User: The target is a DUF1491 domain-containing protein from Alphaproteobacteria, and the binder is an 80-residue helical minibinder.

Target sequence: MFFMSLRLKSELYVQSLVRRVQAAMGAAYVLRRGDKDAGGIYVRVNRLDGTAGVLNMFTDMDGAQSFRVVLPVDSDEAESDALIEREMQRDPDIWVVDIEDARGRHFLEGRIEGVWD

Starting binder sequence: MTAEERRGEMRVAASKALRRLVDEHPDKFKTDYEASKALRAVRDKALKEDPIDPDLSPEESAERIKRYAREKGLPEEVLQ

Computed backbone of the complex, before any changes:
Amino acid sequence: MFFMSLRLKSELYVQSLVRRVQAAMGAAYVLRRGDKDAGGIYVRVNRLDGTAGVLNMFTDMDGAQSFRVVLPVDSDEAESDALIEREMQRDPDIWVVDIEDARGRHFLEGRIEGVWD
Amino acid sequence: MTAEERRGEMRVAASKALRRLVDEHPDKFKTDYEASKALRAVRDKALKEDPIDPDLSPEESAERIKRYAREKGLPEEVLQ
């Protein structure tokens, strides 16, 4: 078998994301470790100017890992804090990754639903 | 690169330096979200009190803010 349609396990996805951000001279931090196989993934991108956006991973109808914009990148940082706190309370299995990048890049691959910037 | 974008990159470098200072003292900080919120408070306080000097490189800015935070005991203050 030479082809398999693979969804990256959540831990591996997060590790890959962190590495990509670091290679681009940004910073990425795992604020919450979730279920390593199937935990949901929330990504915050903080521009360090008082604004931060949030994206959330979902599996689309084709089985592909995609992300939807929950808060655009120019959202108030305090609003992003409140959102992340609610989601962590709601689901102990989610991963939370905090990216610091002055240009507001999320570094995610695949389809993004919504208006990021 | 605009001046605004340059200042943004300098803020990222400063934030990374403050995080590394915290990581050097694992016994004083927790790794959960609450500790991370406290660390952001340290970053925001340090950058407000010791603002980015546009004449510095990102590396110089990072060293300056690290020295400032260490002299002020900011990692220990966060644990209070």

What is the site like?

Reply: It combines hydrophobic and acidic surfaces. The target offers Y29 and L31 on a strand, L48 in a loop and M88 on a helix, along with the acidic E77, D81, E85 and E100. The binder faces them with its first two helices. All structures and outcomes here are computed predictions, untested by experiment.

User: Binder R40, on helix 2, forms salt bridges with target E77 and D81, while binder K66, on helix 3, has no lasting target contact. Does R40K/K66E make the binder stickier?

Reply: Yes, it is predicted to be far stickier, and this mutant becomes the running best. Binder K40 pairs with target E77 but not D81, and binder E66 stays off the interface. Binder Y33 and R43 lose their packing against target E85 and L48, respectively. These contacts don't explain the gain, and neither mutation can be credited alone.

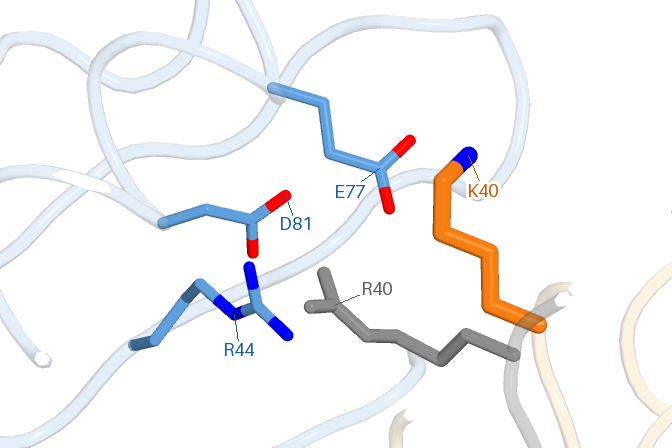
R40K near target R44, E77 and D81, with the old side chain gray, the new one orange and target residues blue. Throughout, dashed lines are the polar contacts of just the one model drawn; the text goes by what most predictions agree on, which may be fewer bonds.

User: Binder L39, on helix 2, only grazes target Y29 and E100. What is the expected effect of L39H?

Reply: It is expected to enhance binding, so it joins the running best. Binder H39 rests against target Y29. Its flat, polar ring probably suits a spot between an aromatic ring and an acid better than leucine does.

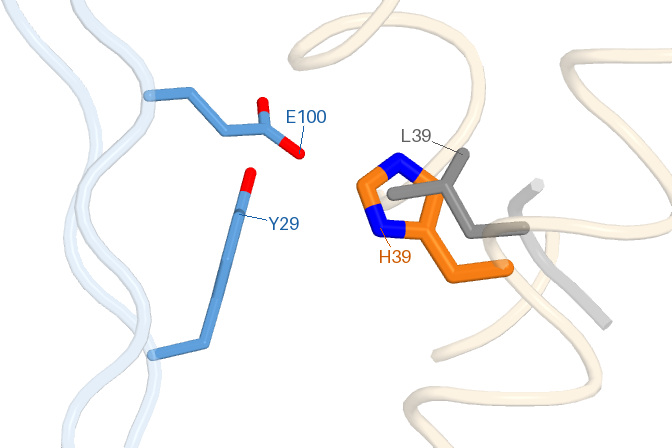
L39H beside target Y29 and E100.

User: Binder R11, on helix 1, lies against target L48 and hydrogen-bonds to its backbone. Does R11G make a weaker binder?

Reply: Yes, it is predicted to be weaker, so arginine stays. Glycine hardly reaches target L48, and binder V12 shifts from target D101 and A102 to G26. The lost side-chain packing is a likely cause, and glycine may also loosen the helix.

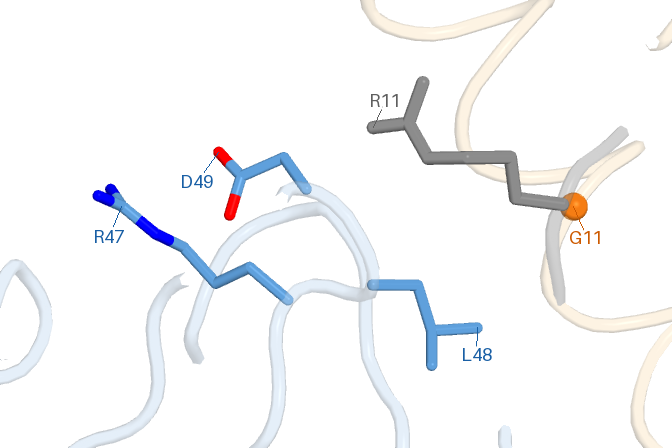
R11G beside target R47, L48 and D49.

User: Binder M1, in a loop, makes no regular target contact. Binder K16, on helix 1, touches target A27 and hydrogen-bonds to the backbone of target M25. Is the M1Q/K16M mutant stickier?

Reply: No, it is modelled as about equally sticky and is not kept. Binder Q1 stays off the interface, while M16 keeps the contact with target A27 without the hydrogen bond. That bond may therefore contribute little.

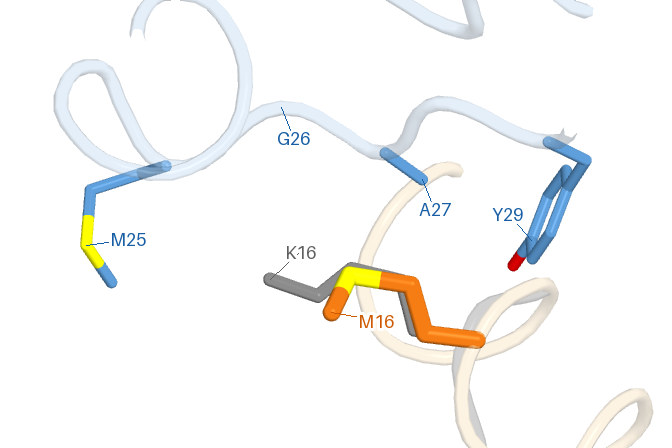
K16M near target M25, G26, A27 and Y29.

User: Binder D32, on helix 2, sits against target L31. What should I expect from K16V/D32E, which also replaces the lysine touching target M25 and A27?

Reply: Essentially no effect on binding is expected, and the running best stands. Binder V16 loses the hydrogen bond and only brushes target A27 and Y29, while binder E32 still meets target L31. The mutations could each be neutral or could offset one another.

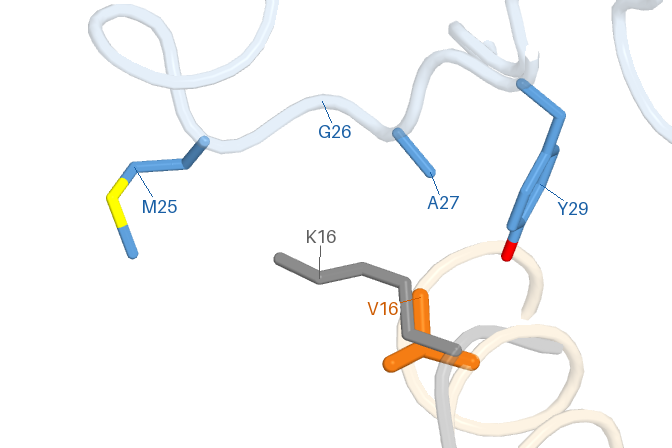
K16V near target M25, G26, A27 and Y29.

User: On helix 2 of the running best, Y33 touches target L31, E85 and M88 and shares a backbone hydrogen bond with that leucine. Binder R43 touches target L48 and forms salt bridges with target E77 and E100. Does Y33W/R43E weaken binding?

Reply: It is predicted to be roughly equivalent, and neither mutation is kept. Binder W33 retains tyrosine's contacts and adds target D81 and I84, whereas binder E43 loses the salt bridges and puts a negative charge near target E100. Binder V12 again shifts toward target G26. The larger ring may compensate for the repulsion, but this pair cannot separate the effects.

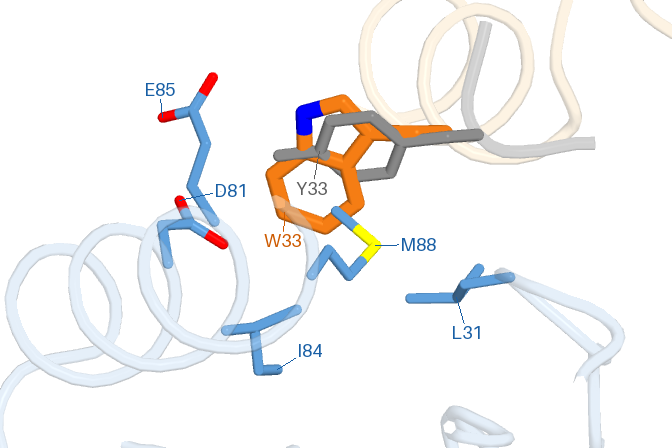
Y33W among target L31, D81, I84, E85 and M88.

User: Does Y33I, replacing that same tyrosine against target L31, E85 and M88, make the binder stickier?

Reply: No, it is predicted to be less sticky, so tyrosine stays. Binder I33 retains only the contact with target M88, and the backbone hydrogen bond disappears. A short, branched side chain seems unable to span this patch as an aromatic ring does.

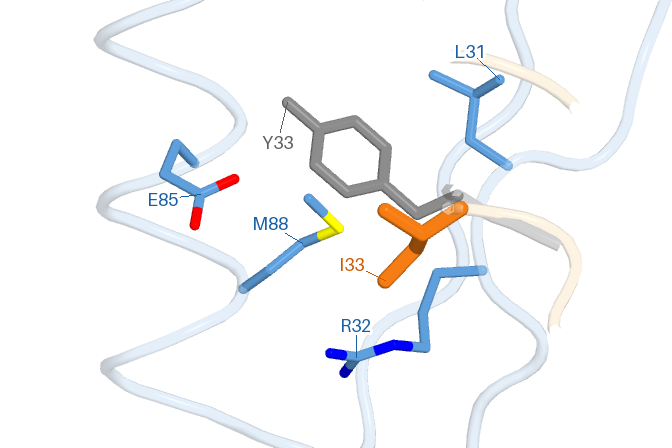
Y33I near target L31, R32, E85 and M88.

User: Binder E9, on helix 1, skims target A102, and binder R11 holds target L48 by packing and a hydrogen bond. What is the expected effect of E9Y/R11M?

Reply: Binding is expected to stay about the same, so the running best is unchanged. Binder Y9 grazes target A102 and R103, and binder K16 loses its bond to target M25. Binder M11 lies against target L48 without a hydrogen bond, suggesting that a long side chain matters more here than charge.

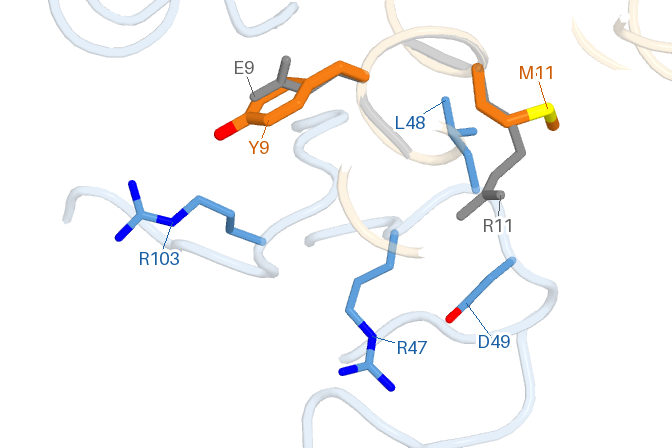
E9Y/R11M with target R47, L48, D49 and R103.

User: Binder R19, on helix 1, rests on target Y29, and binder S36, on helix 2, lightly touches target L31 and D98. Is R19P/S36P a weaker binder?

Reply: Yes, it is predicted to be far weaker and is set aside. No reliable bound arrangement emerges, so there are no new contacts to describe. Proline lacks the backbone hydrogen-bond donor that helices rely on, so either mutation could distort a binding helix.

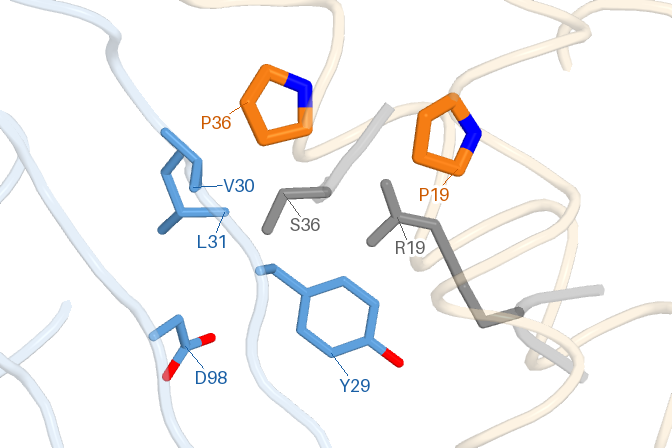
R19P/S36P with target Y29, V30, L31 and D98.

User: Does E9Y alone, replacing the glutamate that skims target A102, make the binder stickier?

Reply: No, it is computed to be about equally sticky and is not kept. Binder Y9 now leans on target M25, while binder K16 loses its bond to that residue. This neutral result suggests that R11M is tolerated in the earlier pair without much help from tyrosine.

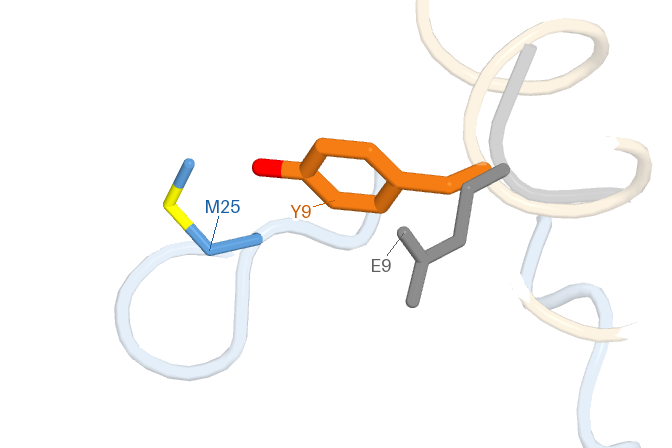
E9Y beside target M25.

User: What is the expected effect of R11K, replacing the arginine that touches target L48 and bonds to its backbone?

Reply: No appreciable effect is expected, and arginine stays. Lysine preserves both interactions, while binder V12 trades target A102 for G26. A long chain ending in a hydrogen-bond donor apparently does the same job.

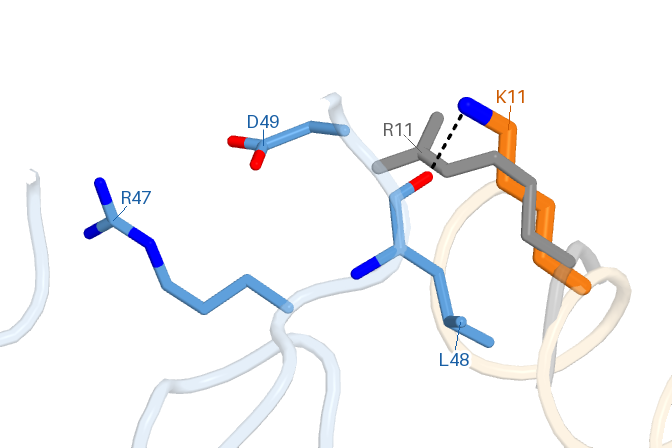
R11K beside target R47, L48 and D49.

User: Binder A14, on helix 1, and R64, on helix 3, have no persistent target contacts. Does A14Y/R64Q weaken binding?

Reply: Yes, predicted binding is weaker, so the mutant is dropped. Neither new residue engages the target, and the contacts don't explain the loss. A disturbance of the binder's own fold is possible.

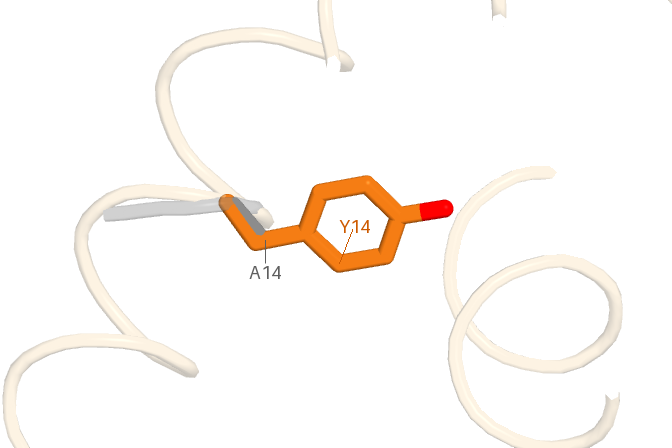
A14Y, with no target residue close enough to be drawn.

User: Binder R19 lies against target Y29. Does R19Y make the binder stickier?

Reply: No, it is predicted to be far less sticky, so arginine stays. The new ring still meets target Y29, but binder R11 loses its hydrogen bond to target L48, and binder V12 loses target A102. A rigid ring may seat helix 1 less well than flexible, positively charged arginine.

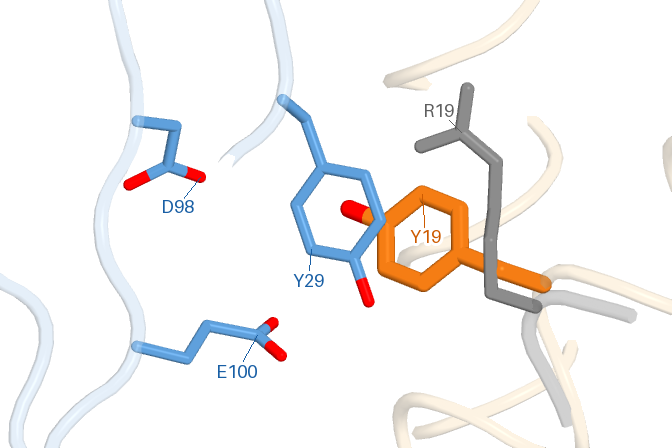
R19Y near target Y29, D98 and E100.

User: Binder D32 touches target L31, while binder I65, on helix 3, is off the interface. What should I expect from D32P/I65K?

Reply: Binding is expected to be about unchanged, and the running best stands. Binder P32 still touches target L31, and binder K65 makes no lasting contact. Proline's cost evidently depends on position, and the backbone here may already suit it.

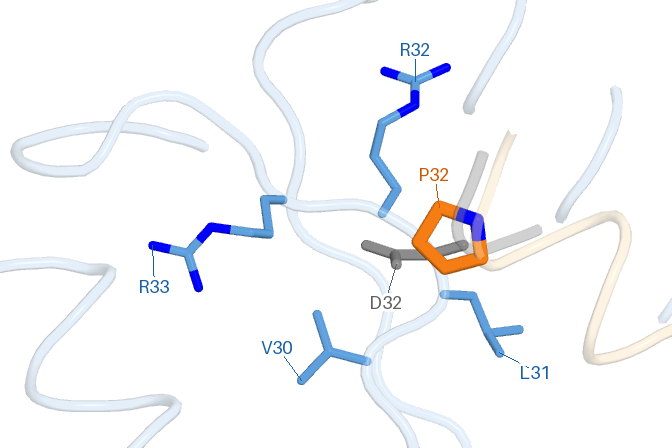
D32P beside target V30, L31, R32 and R33.

User: D32E/P75I replaces that same aspartate against target L31, plus a helix 4 proline with no regular target contact. Is this mutant weaker?

Reply: Not weaker; it is predicted to be stronger, in fact, and becomes the running best. Binder E32 still touches target L31, and binder I75 stays off the interface, so the contacts offer no clear explanation. D32E gives no gain when paired with K16V, but neither comparison isolates it or P75I.

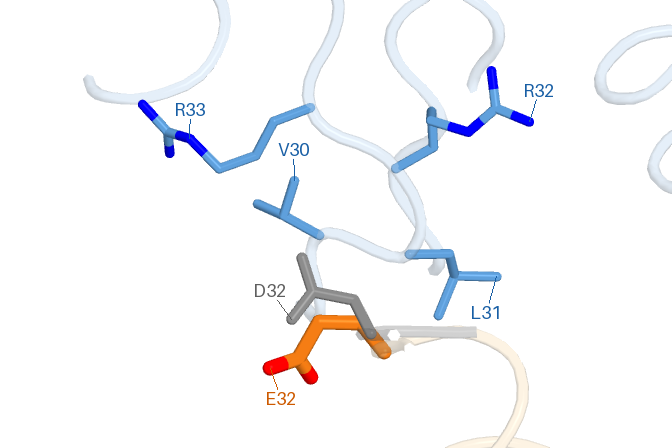
D32E beside target V30, L31, R32 and R33.

User: Binder R11 now touches target D49 as well as L48, keeping its hydrogen bond. Does R11K make this version stickier?

Reply: No, it is again modelled as about equally sticky and is not kept. Lysine holds target L48 as before but misses D49. Binder V12 loses target A102, while binder E9 gains a salt bridge with target R103. These changes may be minor or may balance out.

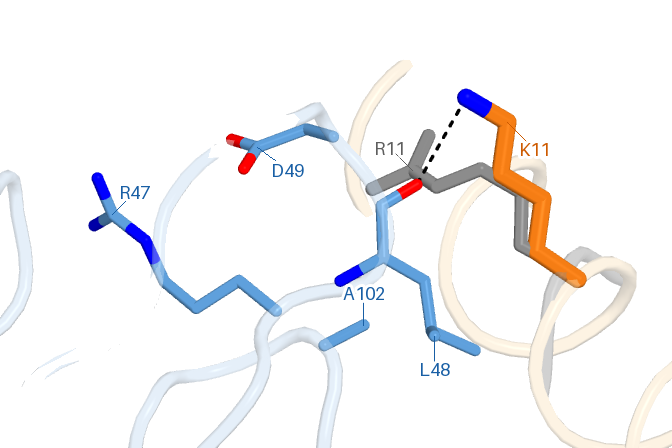
R11K near target R47, L48, D49 and A102.

User: Binder R43 lies against target L48 and forms a salt bridge with target E100. What is the expected effect of R43N?

Reply: It is expected to diminish binding greatly, so arginine stays. The mutant cannot be placed on the target with confidence. Short, neutral asparagine probably gives up both reach and charge pairing. Still, Y33W/R43E is tolerated in an earlier background, perhaps thanks to tryptophan, so positive charge here is not an absolute requirement.

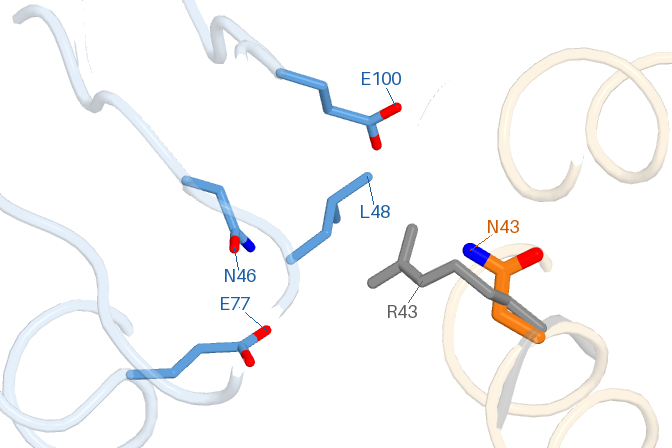
R43N laid onto the earlier design's pose, near target N46, L48, E77 and E100.

User: Does R19E, reversing the charge of the arginine resting on target Y29, make a weaker binder?

Reply: Yes, it is predicted to be weaker and is not kept. Binder E19 still meets target Y29. Binder E32 gains a salt bridge with target R33, and binder Y33 a hydrogen bond to target E85, but helix 1 loses contacts with target D49, D101 and A102. As with R19Y, touching the target's ring seems insufficient, and arginine may better suit the acidic surroundings.

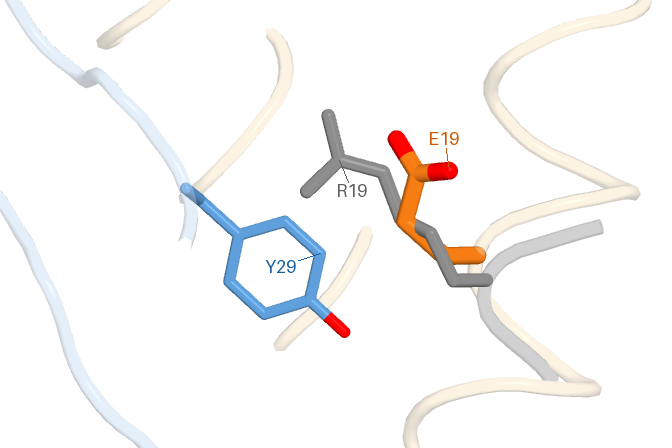
R19E beside target Y29.

User: Binder I65 has no lasting target contact. Does I65A make the binder stickier?

Reply: No, it is predicted to be about equally sticky, so isoleucine stays. Alanine is also off the interface, and binder R11 loses its contact with target D49. Together with D32P/I65K, this suggests a tolerant position.

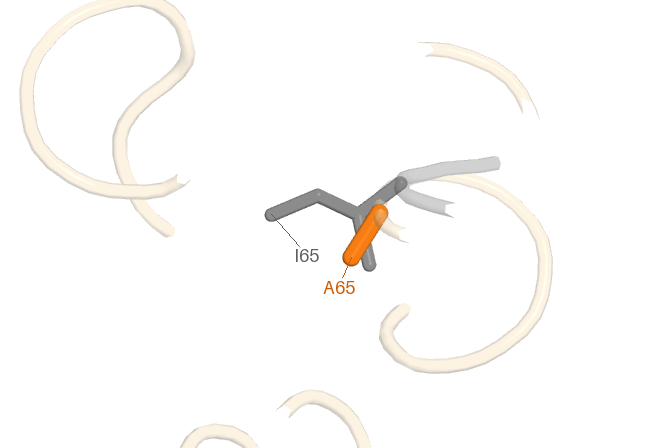
I65A, with no target residue close enough to be drawn.

User: Which design is best overall?

Reply: The one carrying D32E/L39H/R40K/K66E/P75I. It is predicted to bind far better than the start, with a confidently modelled interface.

Its sequence is: MTAEERRGEMRVAASKALRRLVDEHPDKFKTEYEASKAHKAVRDKALKEDPIDPDLSPEESAERIERYAREKGLIEEVLQ

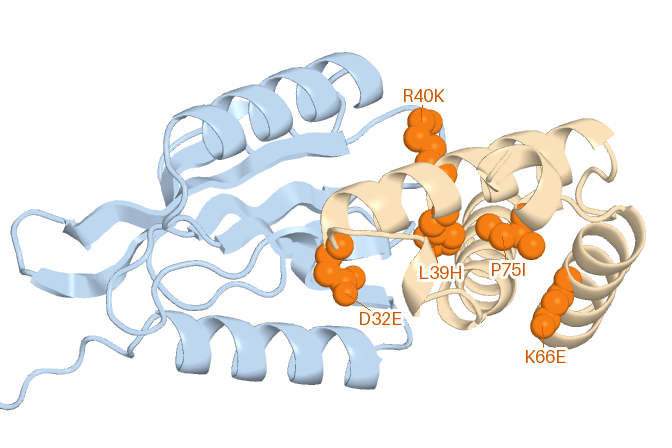
The whole final complex, with the target pale blue, the binder pale orange and side chains that differ from the start as orange spheres.

User: What does this target want from a binder?

Reply: On binder helix 1, the predictions favor arginine at 19 against target Y29 and a long side chain at 11 against target L48, whether arginine, lysine or apparently methionine. Binder V12 nestles against target L48, D101 and A102, and binder S15 hydrogen-bonds to target E100, though neither is varied. Binder position 16 appears more forgiving.

On helix 2, they favor an aromatic residue at 33 by target M88, histidine at 39 against target Y29, and arginine at 43 reaching target L48 and E100. Binder K40 pairs with target E77 and binder E32 touches target L31, but each arrives with a mutation off the interface, so its own contribution is uncertain.

The predictions disfavor glycine at binder position 11, tyrosine or glutamate at 19, isoleucine at 33 and asparagine at 43, as well as the pairs R19P/S36P and A14Y/R64Q. Overall, they favor intact helices that lay rings and long side chains on the target's hydrophobic patches and bring positive charges to its acids.